Engineer: What surface does this 91-residue minibinder cover? Its target is the GntR-type helix-turn-helix domain of Mb0601, an uncharacterized transcriptional regulator from Mycobacterium bovis.

Target: RSVPEEVFEQIATDVLTGEMPPGEALPSERRLAELLGVSRPAVREALKRLSAAGLVEVRQGDVTTVRDF

Starting binder: MTAREYYELGYRLADEMLRREGLEYLLSLPDERAVEILRALNIGDRVALYAVLHGFAHRIIDAAKAAGYRRREFRPATRRIALAMVRYINS

Folding the sequences together gives this model.
């Protein structure tokens, strides 16, 4: 599995199991890269896939939040 | 169907399984059985499948909390099931 896929799986699992509750803001790309020990481009790609999957939403000002149903 | 409706479907599926089989059955669900639940829905849209998974997992977590389970007691099971389903959806 690619690094973006691994990042996707980790964040998706956290979202889906309530580790990141609906409406919660994710850390910035820079902070996620630091926390996960991966490159910022890998985080950016994973976040793009998470948005396309409907798990997160990009809010005003480029803040990414967990989707709230 | 909307994403919210798919979420509610997933929540209802887990609720039905809880009523028939109980919480311990769901917490011990083998990866292969978890994947079969999603596959049987015959939904081709990944966004819809993620919404179903989200509702399904949420119902299990609600039940575990209501039954007095601590997070460390149910989290390994719910994460295992969610990861198996995520990997299926992405395959």
């Amino acid at each position: 599995r690619s690094v973006p896929e691994e990042v996707f799986e980790q964040i998706a699992t956290d979202v889906l199991t309530g580790e990141m509750p609906p409406g919660e803001a994710l850390p910035s790309e820079r902070r996620l890269a630091e926390l996960l020990g991966v490159s910022r481009p890998a985080v950016r790609e994973a976040l793009k896939r998470l948005s396309a999957a409907g798990l997160v939403e990009v809010r005003q000002g480029d803040v990414t939040t967990v989707r709230d149903f | 169907m909307t994403a919210r409706e798919y979420y509610e479907l997933g929540y209802r599926l887990a609720d039905e399984m809880l009523r028939r089989e109980g919480l311990e059955y769901l917490l011990s669900l083998p990866d292969e059985r978890a994947v079969e639940i999603l596959r049987a829905l015959n939904i081709g849209d990944r966004v819809a499948l993620y919404a179903v998974l989200h509702g399904f997992a949420h119902r299990i977590i609600d039940a575990a909390k209501a039954a007095g389970y601590r997070r460390r007691e149910f989290r390994p099971a719910t994460r295992r099931i969610a990861l198996a389903m995520v990997r299926y959806i992405n395959s």

Analyst: A largely helical face, where the target's hydrophobic Phe8, Leu16, Leu55 and Phe69 lie alongside its acidic Glu9, Asp14 and Glu19. Binder helices 4 and 5 cover most of it. All structures and outcomes here are computed, with no measurement to confirm them.

Engineer: Would the binder edits Met17Ile, Arg46Glu and Leu53Ala leave binding unaffected? Only Leu53, in helix 4, has a steady partner, target Leu16.

Analyst: No, predicted binding rises greatly, and this variant becomes the parent for further edits. Binder Ala53 just grazes Leu16, while helix 5's Ala82, Val86 and Asn90 engage target Leu16, Ala12 and Arg49. Less bulk may let the helices settle closer, though no edit is isolated.

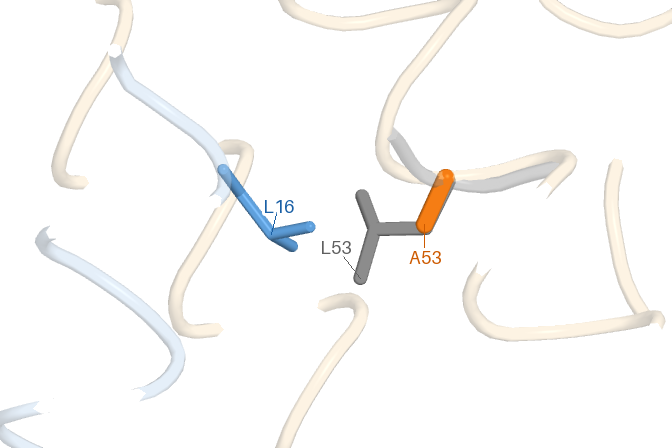
Leu53Ala beside target Leu16, with the old side chain gray, the new one orange and the target blue. The close-ups each come from a single predicted structure, whose polar contacts are dashed; the description keeps to bonds found in a majority of the models.

Engineer: Would Ile43Arg, Glu46Arg and His54Tyr disrupt binding? Loop residue Ile43 has no steady partner, and Glu46 brushes target Ala53. His54, in helix 4, meets target Leu16 and Phe69 and hydrogen-bonds to Val15's backbone.

Analyst: No, modelled binding looks undisturbed, so the parent stays. Tyr54 bonds to the backbone of target Arg67 instead, perhaps an even trade.

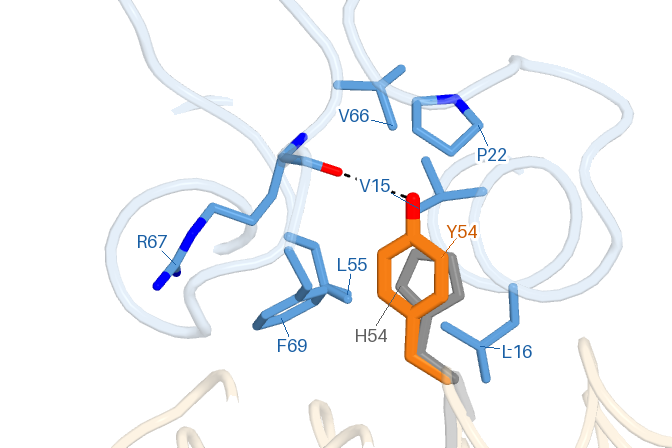
His54Tyr among target Val15, Arg67 and Phe69.

Engineer: What is expected of His58Met with Arg71Lys? His58 in helix 4 skims target Leu16, and Arg71 in helix 5 forms a salt bridge with target Glu19.

Analyst: Likely a slight improvement, and both edits carry forward. Met58 lightly touches target Leu16 through Gly18, and Lys71 rests against Glu19 without the bridge. These contacts don't clearly explain the gain.

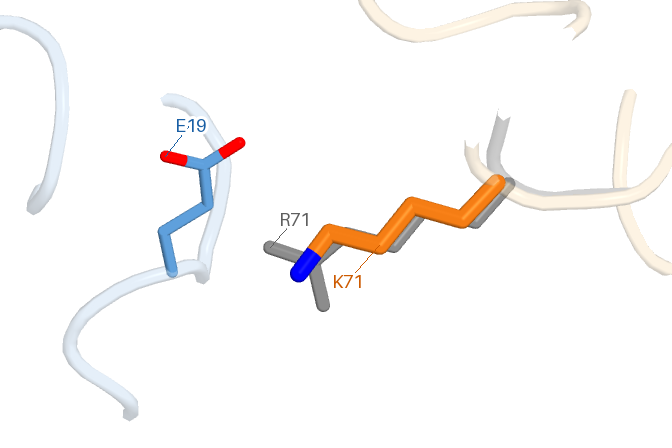
Arg71Lys beside target Glu19.

Engineer: Keep, cut or indifferent on Arg4Ala with His54Phe? Arg4, in helix 1, leans on target Phe69, and His54 has its backbone bond.

Analyst: Cut; predicted binding worsens. Ala4 scarcely reaches Phe69. Phe54 touches more hydrophobic surface but has no ring donor for target Val15's backbone. Either loss could matter.

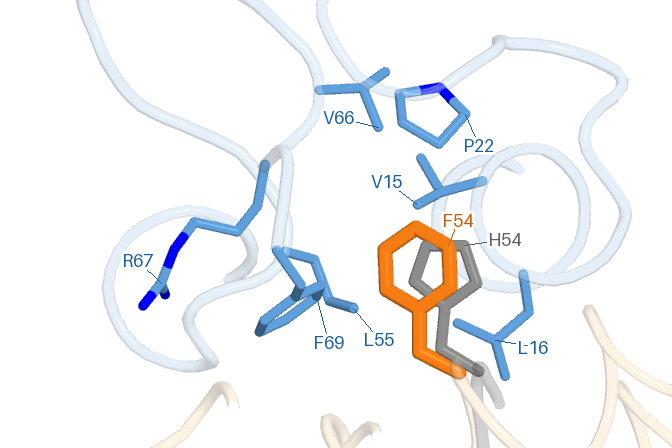
His54Phe among target Val15, Leu16 and Phe69.

Engineer: Summarise Arg79Tyr with Leu83Lys, in helix 5. Arg79 meets target Thr13 and bridges to Asp14 and Glu19; Leu83 touches target Glu9.

Analyst: Reduced binding is predicted. Tyr79 lies against target Thr13 and Thr17, and Lys83 hardly reaches Glu9. Removing arginine's charge from an acidic patch is a plausible cause.

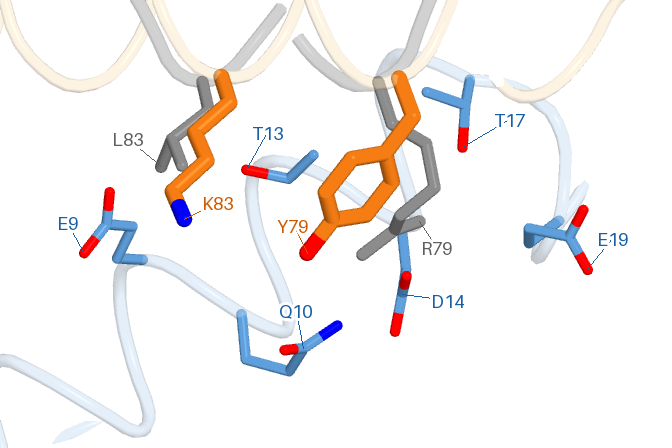
Arg79Tyr and Leu83Lys near target Glu9, Asp14 and Glu19.

Engineer: Is binding lower or higher after Tyr7Leu, Val47Ile and Thr78Ser? The old residues touch target Phe69, Ala53 and, faintly, Thr17, respectively.

Analyst: Neither; it is computed to be essentially the same. Leu7 still meets Phe69, and Ile47 adds target Gly54. The replacements seem to do similar jobs, and the parent stays.

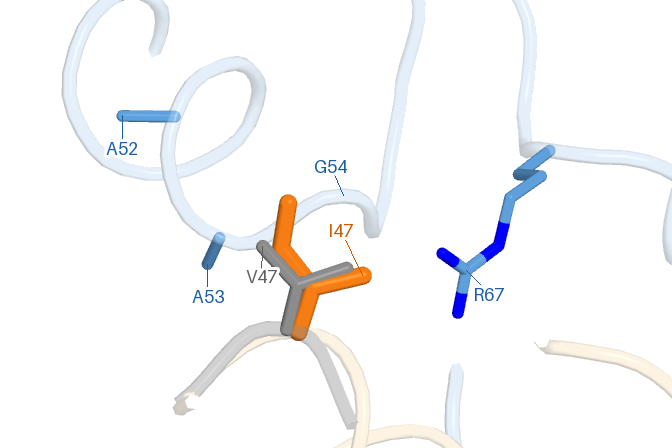
Val47Ile beside target Ala53 and Gly54.

Engineer: Is it true that Ala57Trp, Lys71His and Arg79Phe leave binding unaffected? Ala57, in helix 4, grazes target Leu16; the others contact target Glu19.

Analyst: No, predicted binding drops sharply. The binder cannot be placed reliably, so its new contacts are unknown. Tryptophan may crowd the interface, while phenylalanine cannot form salt bridges.

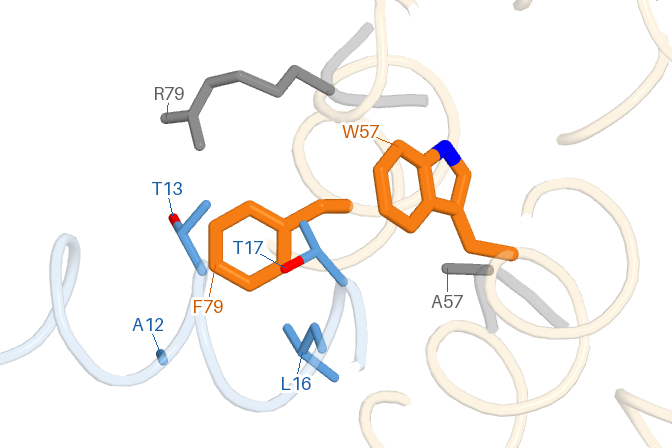
Arg79Phe and Ala57Trp near target Thr13, Leu16 and Thr17, with the parent overlaid on the new pose.

Engineer: Would Glu46Met, His54Phe and Arg79Ser disrupt binding? Glu46 skims target Ala52 and Ala53, His54 bonds to target Val15, and Arg79 pairs with the acidic patch.

Analyst: Yes, modelled binding is weaker. Met46 settles against target Ala53, but the backbone bond and Arg79's bridges disappear, probably outweighing that contact.

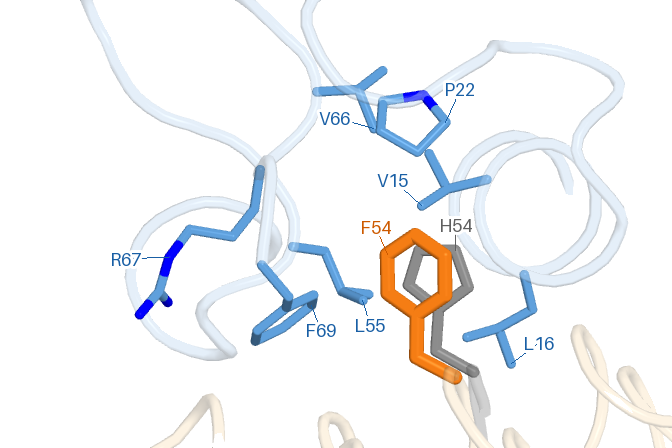
His54Phe near target Val15, Pro22 and Phe69.

Engineer: Give the expected outcome of Arg75Tyr with Ala82Leu. In helix 5, Arg75 bridges to target Glu19 and Ala82 sits against target Leu16.

Analyst: Likely severely impaired. Both replacements keep those neighbours and add target Thr17, but Arg75's bridge and binder His54's backbone bond are gone. Leucine may wedge the surfaces apart.

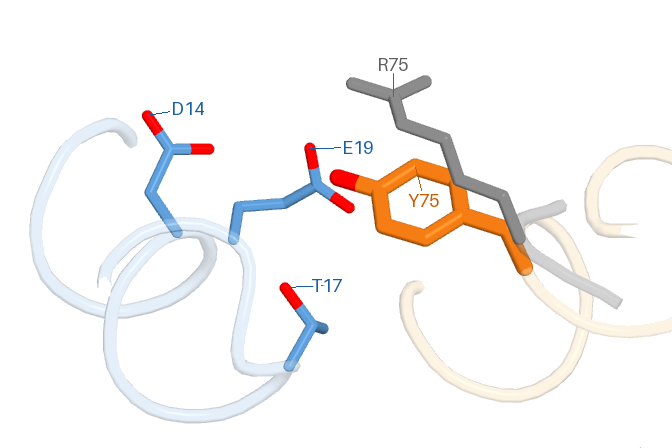
Arg75Tyr near target Asp14, Thr17 and Glu19.

Engineer: Your call on Ile61Gln with Leu83Thr? Ile61, in helix 4, contacts target Thr17, and Leu83 contacts target Glu9.

Analyst: Indifferent; predicted binding is flat, and the parent stays. Gln61 loosens against Thr17, while Thr83 adds a hydrogen bond to target Thr13, possibly compensating.

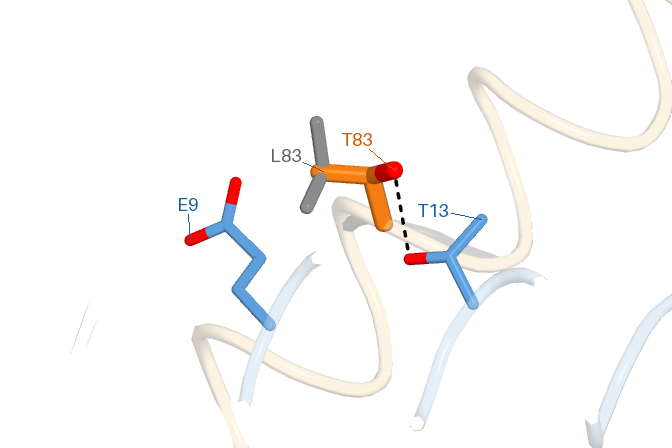
Leu83Thr beside target Glu9 and Thr13.

Engineer: What is the consequence of His54Tyr with Arg79Lys? The old residues hold target Val15's backbone and the acidic patch.

Analyst: Reduced binding, by prediction. Here Tyr54 finds no backbone bond, and Lys79 forms no salt bridge. Lysine may lack the reach and broad charged tip that let arginine span the acids.

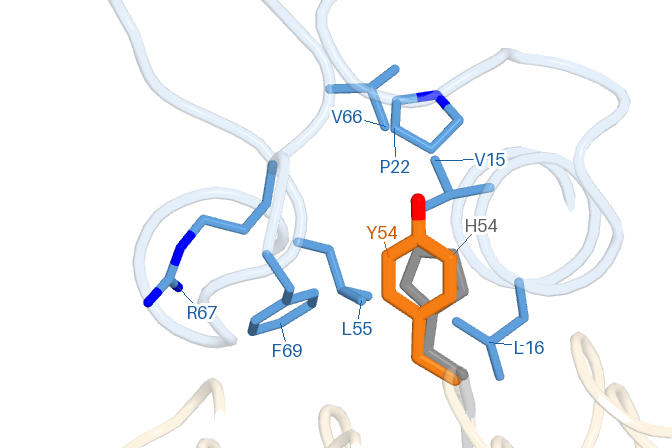
His54Tyr among target Val15, Leu16 and Phe69.

Engineer: Lower or higher after Arg4Glu with Ala53Leu? Arg4 rests on target Phe69, and binder Ala53 on target Leu16.

Analyst: Much lower, as modelled. Glu4 gains a salt bridge to target Arg67 and Leu53 still meets Leu16, but binder Ala3 and Ala51 leave Phe69, and His54 loses its bond. Bulk at binder position 53 again seems to hinder seating, though Glu4 may contribute.

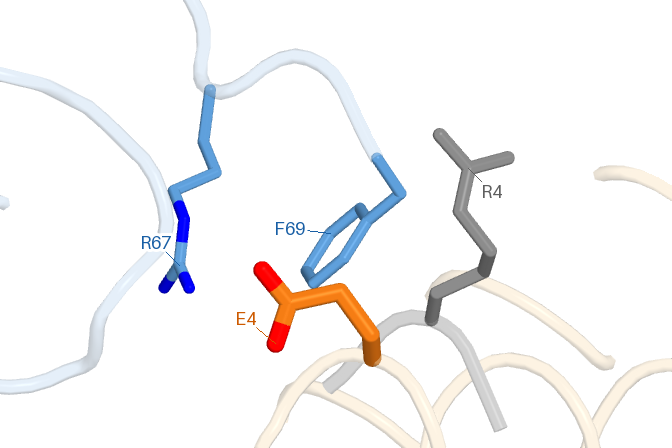
Arg4Glu beside target Arg67 and Phe69.

Engineer: Would binding be unaffected by Val47His, Tyr50Met and Leu83His? In helix 4, Val47 touches target Ala53, and Tyr50 spans target Phe8, Ala53 and Leu55. Leu83 meets target Glu9.

Analyst: No, a large drop is predicted. His47 and His83 hydrogen-bond to target Arg67 and Glu9, but Met50 retains only Leu55. Those bonds apparently cannot replace the ring's broad coverage.

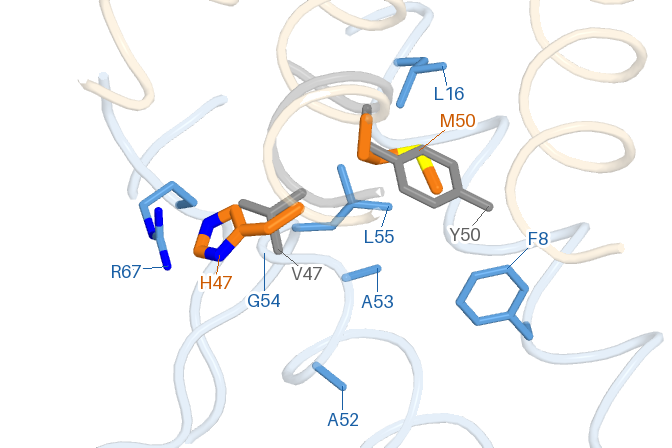
Val47His and Tyr50Met near target Phe8, Leu55 and Arg67.

Engineer: Do Arg4Trp, His54Trp and Arg75Tyr disrupt binding? The old partners include target Phe69, Val15 and Glu19, respectively.

Analyst: No, computed binding holds level, and the parent stays. Trp54 preserves the Val15 bond, as its ring NH allows. Arg75Tyr is tolerated here, which casts suspicion on Ala82Leu in the earlier pairing.

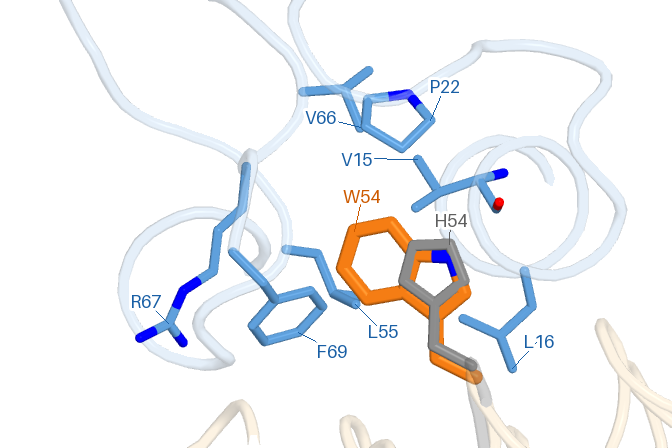
His54Trp among target Val15, Leu55 and Phe69.

Engineer: How should Val47Glu, His54Phe and Asn90Ser compare with the parent? Val47 meets target Ala53, His54 bonds to target Val15, and Asn90 brushes target Phe8.

Analyst: Binding is expected to be impaired. Glu47 bridges to target Arg67 and Ser90 makes only glancing contact. Phe54 again lacks the backbone bond, a recurring suspect.

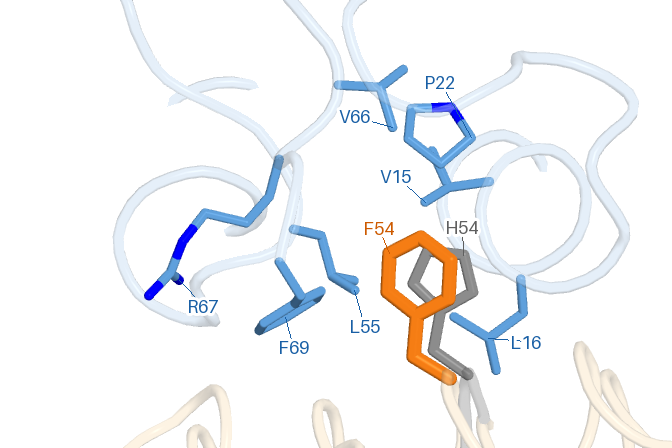
His54Phe near target Val15, Pro22 and Leu55.

Engineer: Keep, cut or indifferent on Glu46Leu, Val47Tyr and Arg75His? The first two sit by target Ala53, and Arg75 bridges to target Glu19.

Analyst: Indifferent; modelled binding is flat, so the parent remains. Tyr47 gains a backbone hydrogen bond with target Arg67, perhaps offsetting the bridges lost from binder position 75 to Glu19 and from Arg79 to target Asp14.

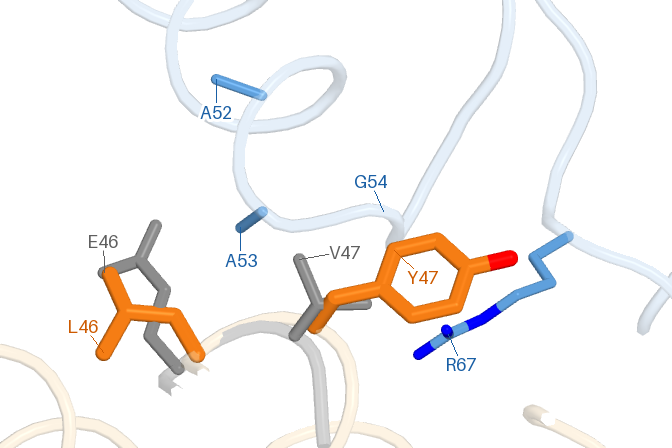
Val47Tyr and Glu46Leu near target Ala53, Gly54 and Arg67.

Engineer: Sum up Arg4Glu, Glu46Lys and Arg79Lys. Arg4 contacts target Phe69, Glu46 grazes target Ala52 and Ala53, and Arg79 spans the acids.

Analyst: Reduced predicted binding. Glu4 keeps Phe69, Lys46 has no lasting partner, and Lys79 bridges to target Asp14 but misses Glu19. Positive charge alone may be insufficient there, though the other edits could share the blame.

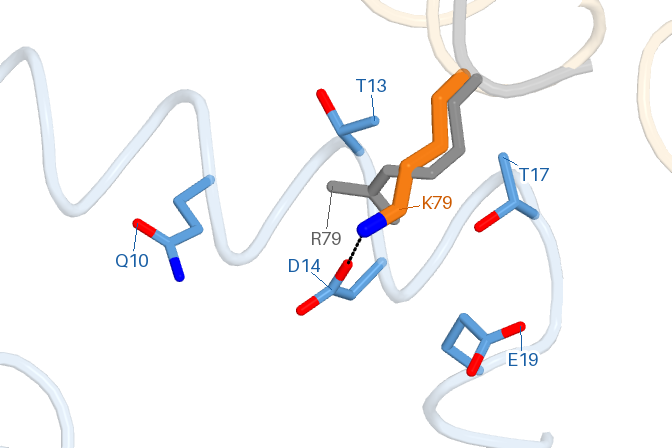
Arg79Lys near target Thr13, Asp14 and Glu19.

Engineer: Is binding lower or higher with Tyr50Phe, Ala57Val and Ile61Val? Tyr50 covers target Phe8, Ala53 and Leu55, Ala57 skims target Leu16, and Ile61 touches target Thr17.

Analyst: Higher, by prediction, making this the parent. Phe50 and Val61 keep the same partners, while Val57 nestles against Leu16 and Thr17. Valine may fill a small gap, but the edits share the credit.

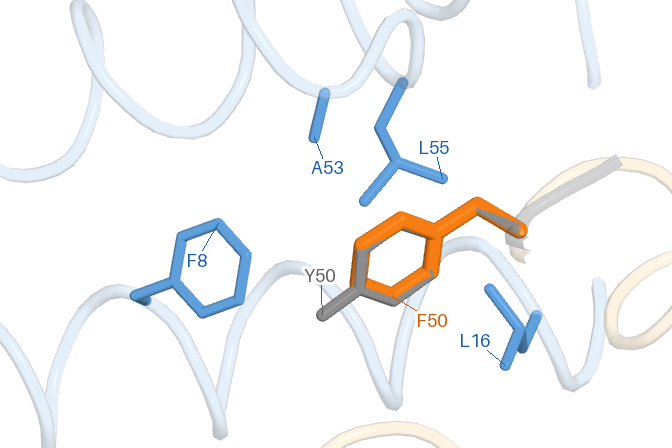
Tyr50Phe among target Phe8, Leu16, Ala53 and Leu55.

Engineer: Which design ranks best overall?

Analyst: That one, predicted to be far better than the start. It carries Met17Ile, Arg46Glu, Tyr50Phe, Leu53Ala, Ala57Val, His58Met, Ile61Val and Arg71Lys.

Final binder: MTAREYYELGYRLADEILRREGLEYLLSLPDERAVEILRALNIGDEVALFAVAHGFVMRIVDAAKAAGYRKREFRPATRRIALAMVRYINS

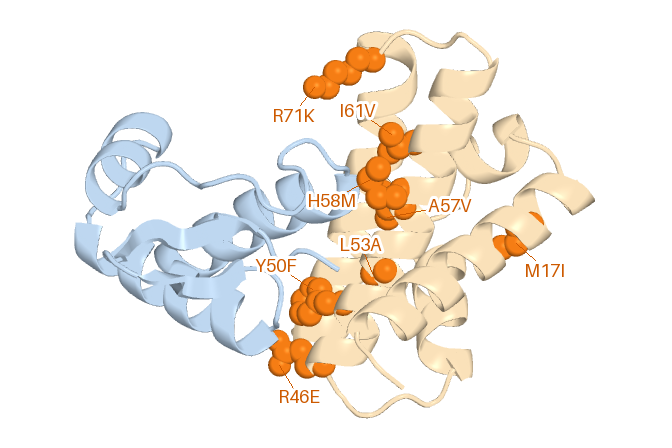
The final complex, with the target pale blue, the binder pale orange and side chains that differ from the start as orange spheres.

Engineer: What does this target want from a binder?

Analyst: Edits come in groups, so individual preferences are inferences. The predictions favor a close hydrophobic fit: an aromatic ring at binder position 50 over target Phe8 and Leu55, and compact side chains around target Leu16, with alanine at 53 and 82 and valine at 57. At binder position 54 they favor a ring that hydrogen-bonds to the target backbone, as histidine does. At 79 they favor arginine, facing target Asp14 and Glu19. Binder positions 46, 47 and 75 appear more forgiving.

The predictions argue against large side chains at binder positions 53, 57 and 82, phenylalanine at 54, losing the ring at 50, and replacing Arg79, even with lysine.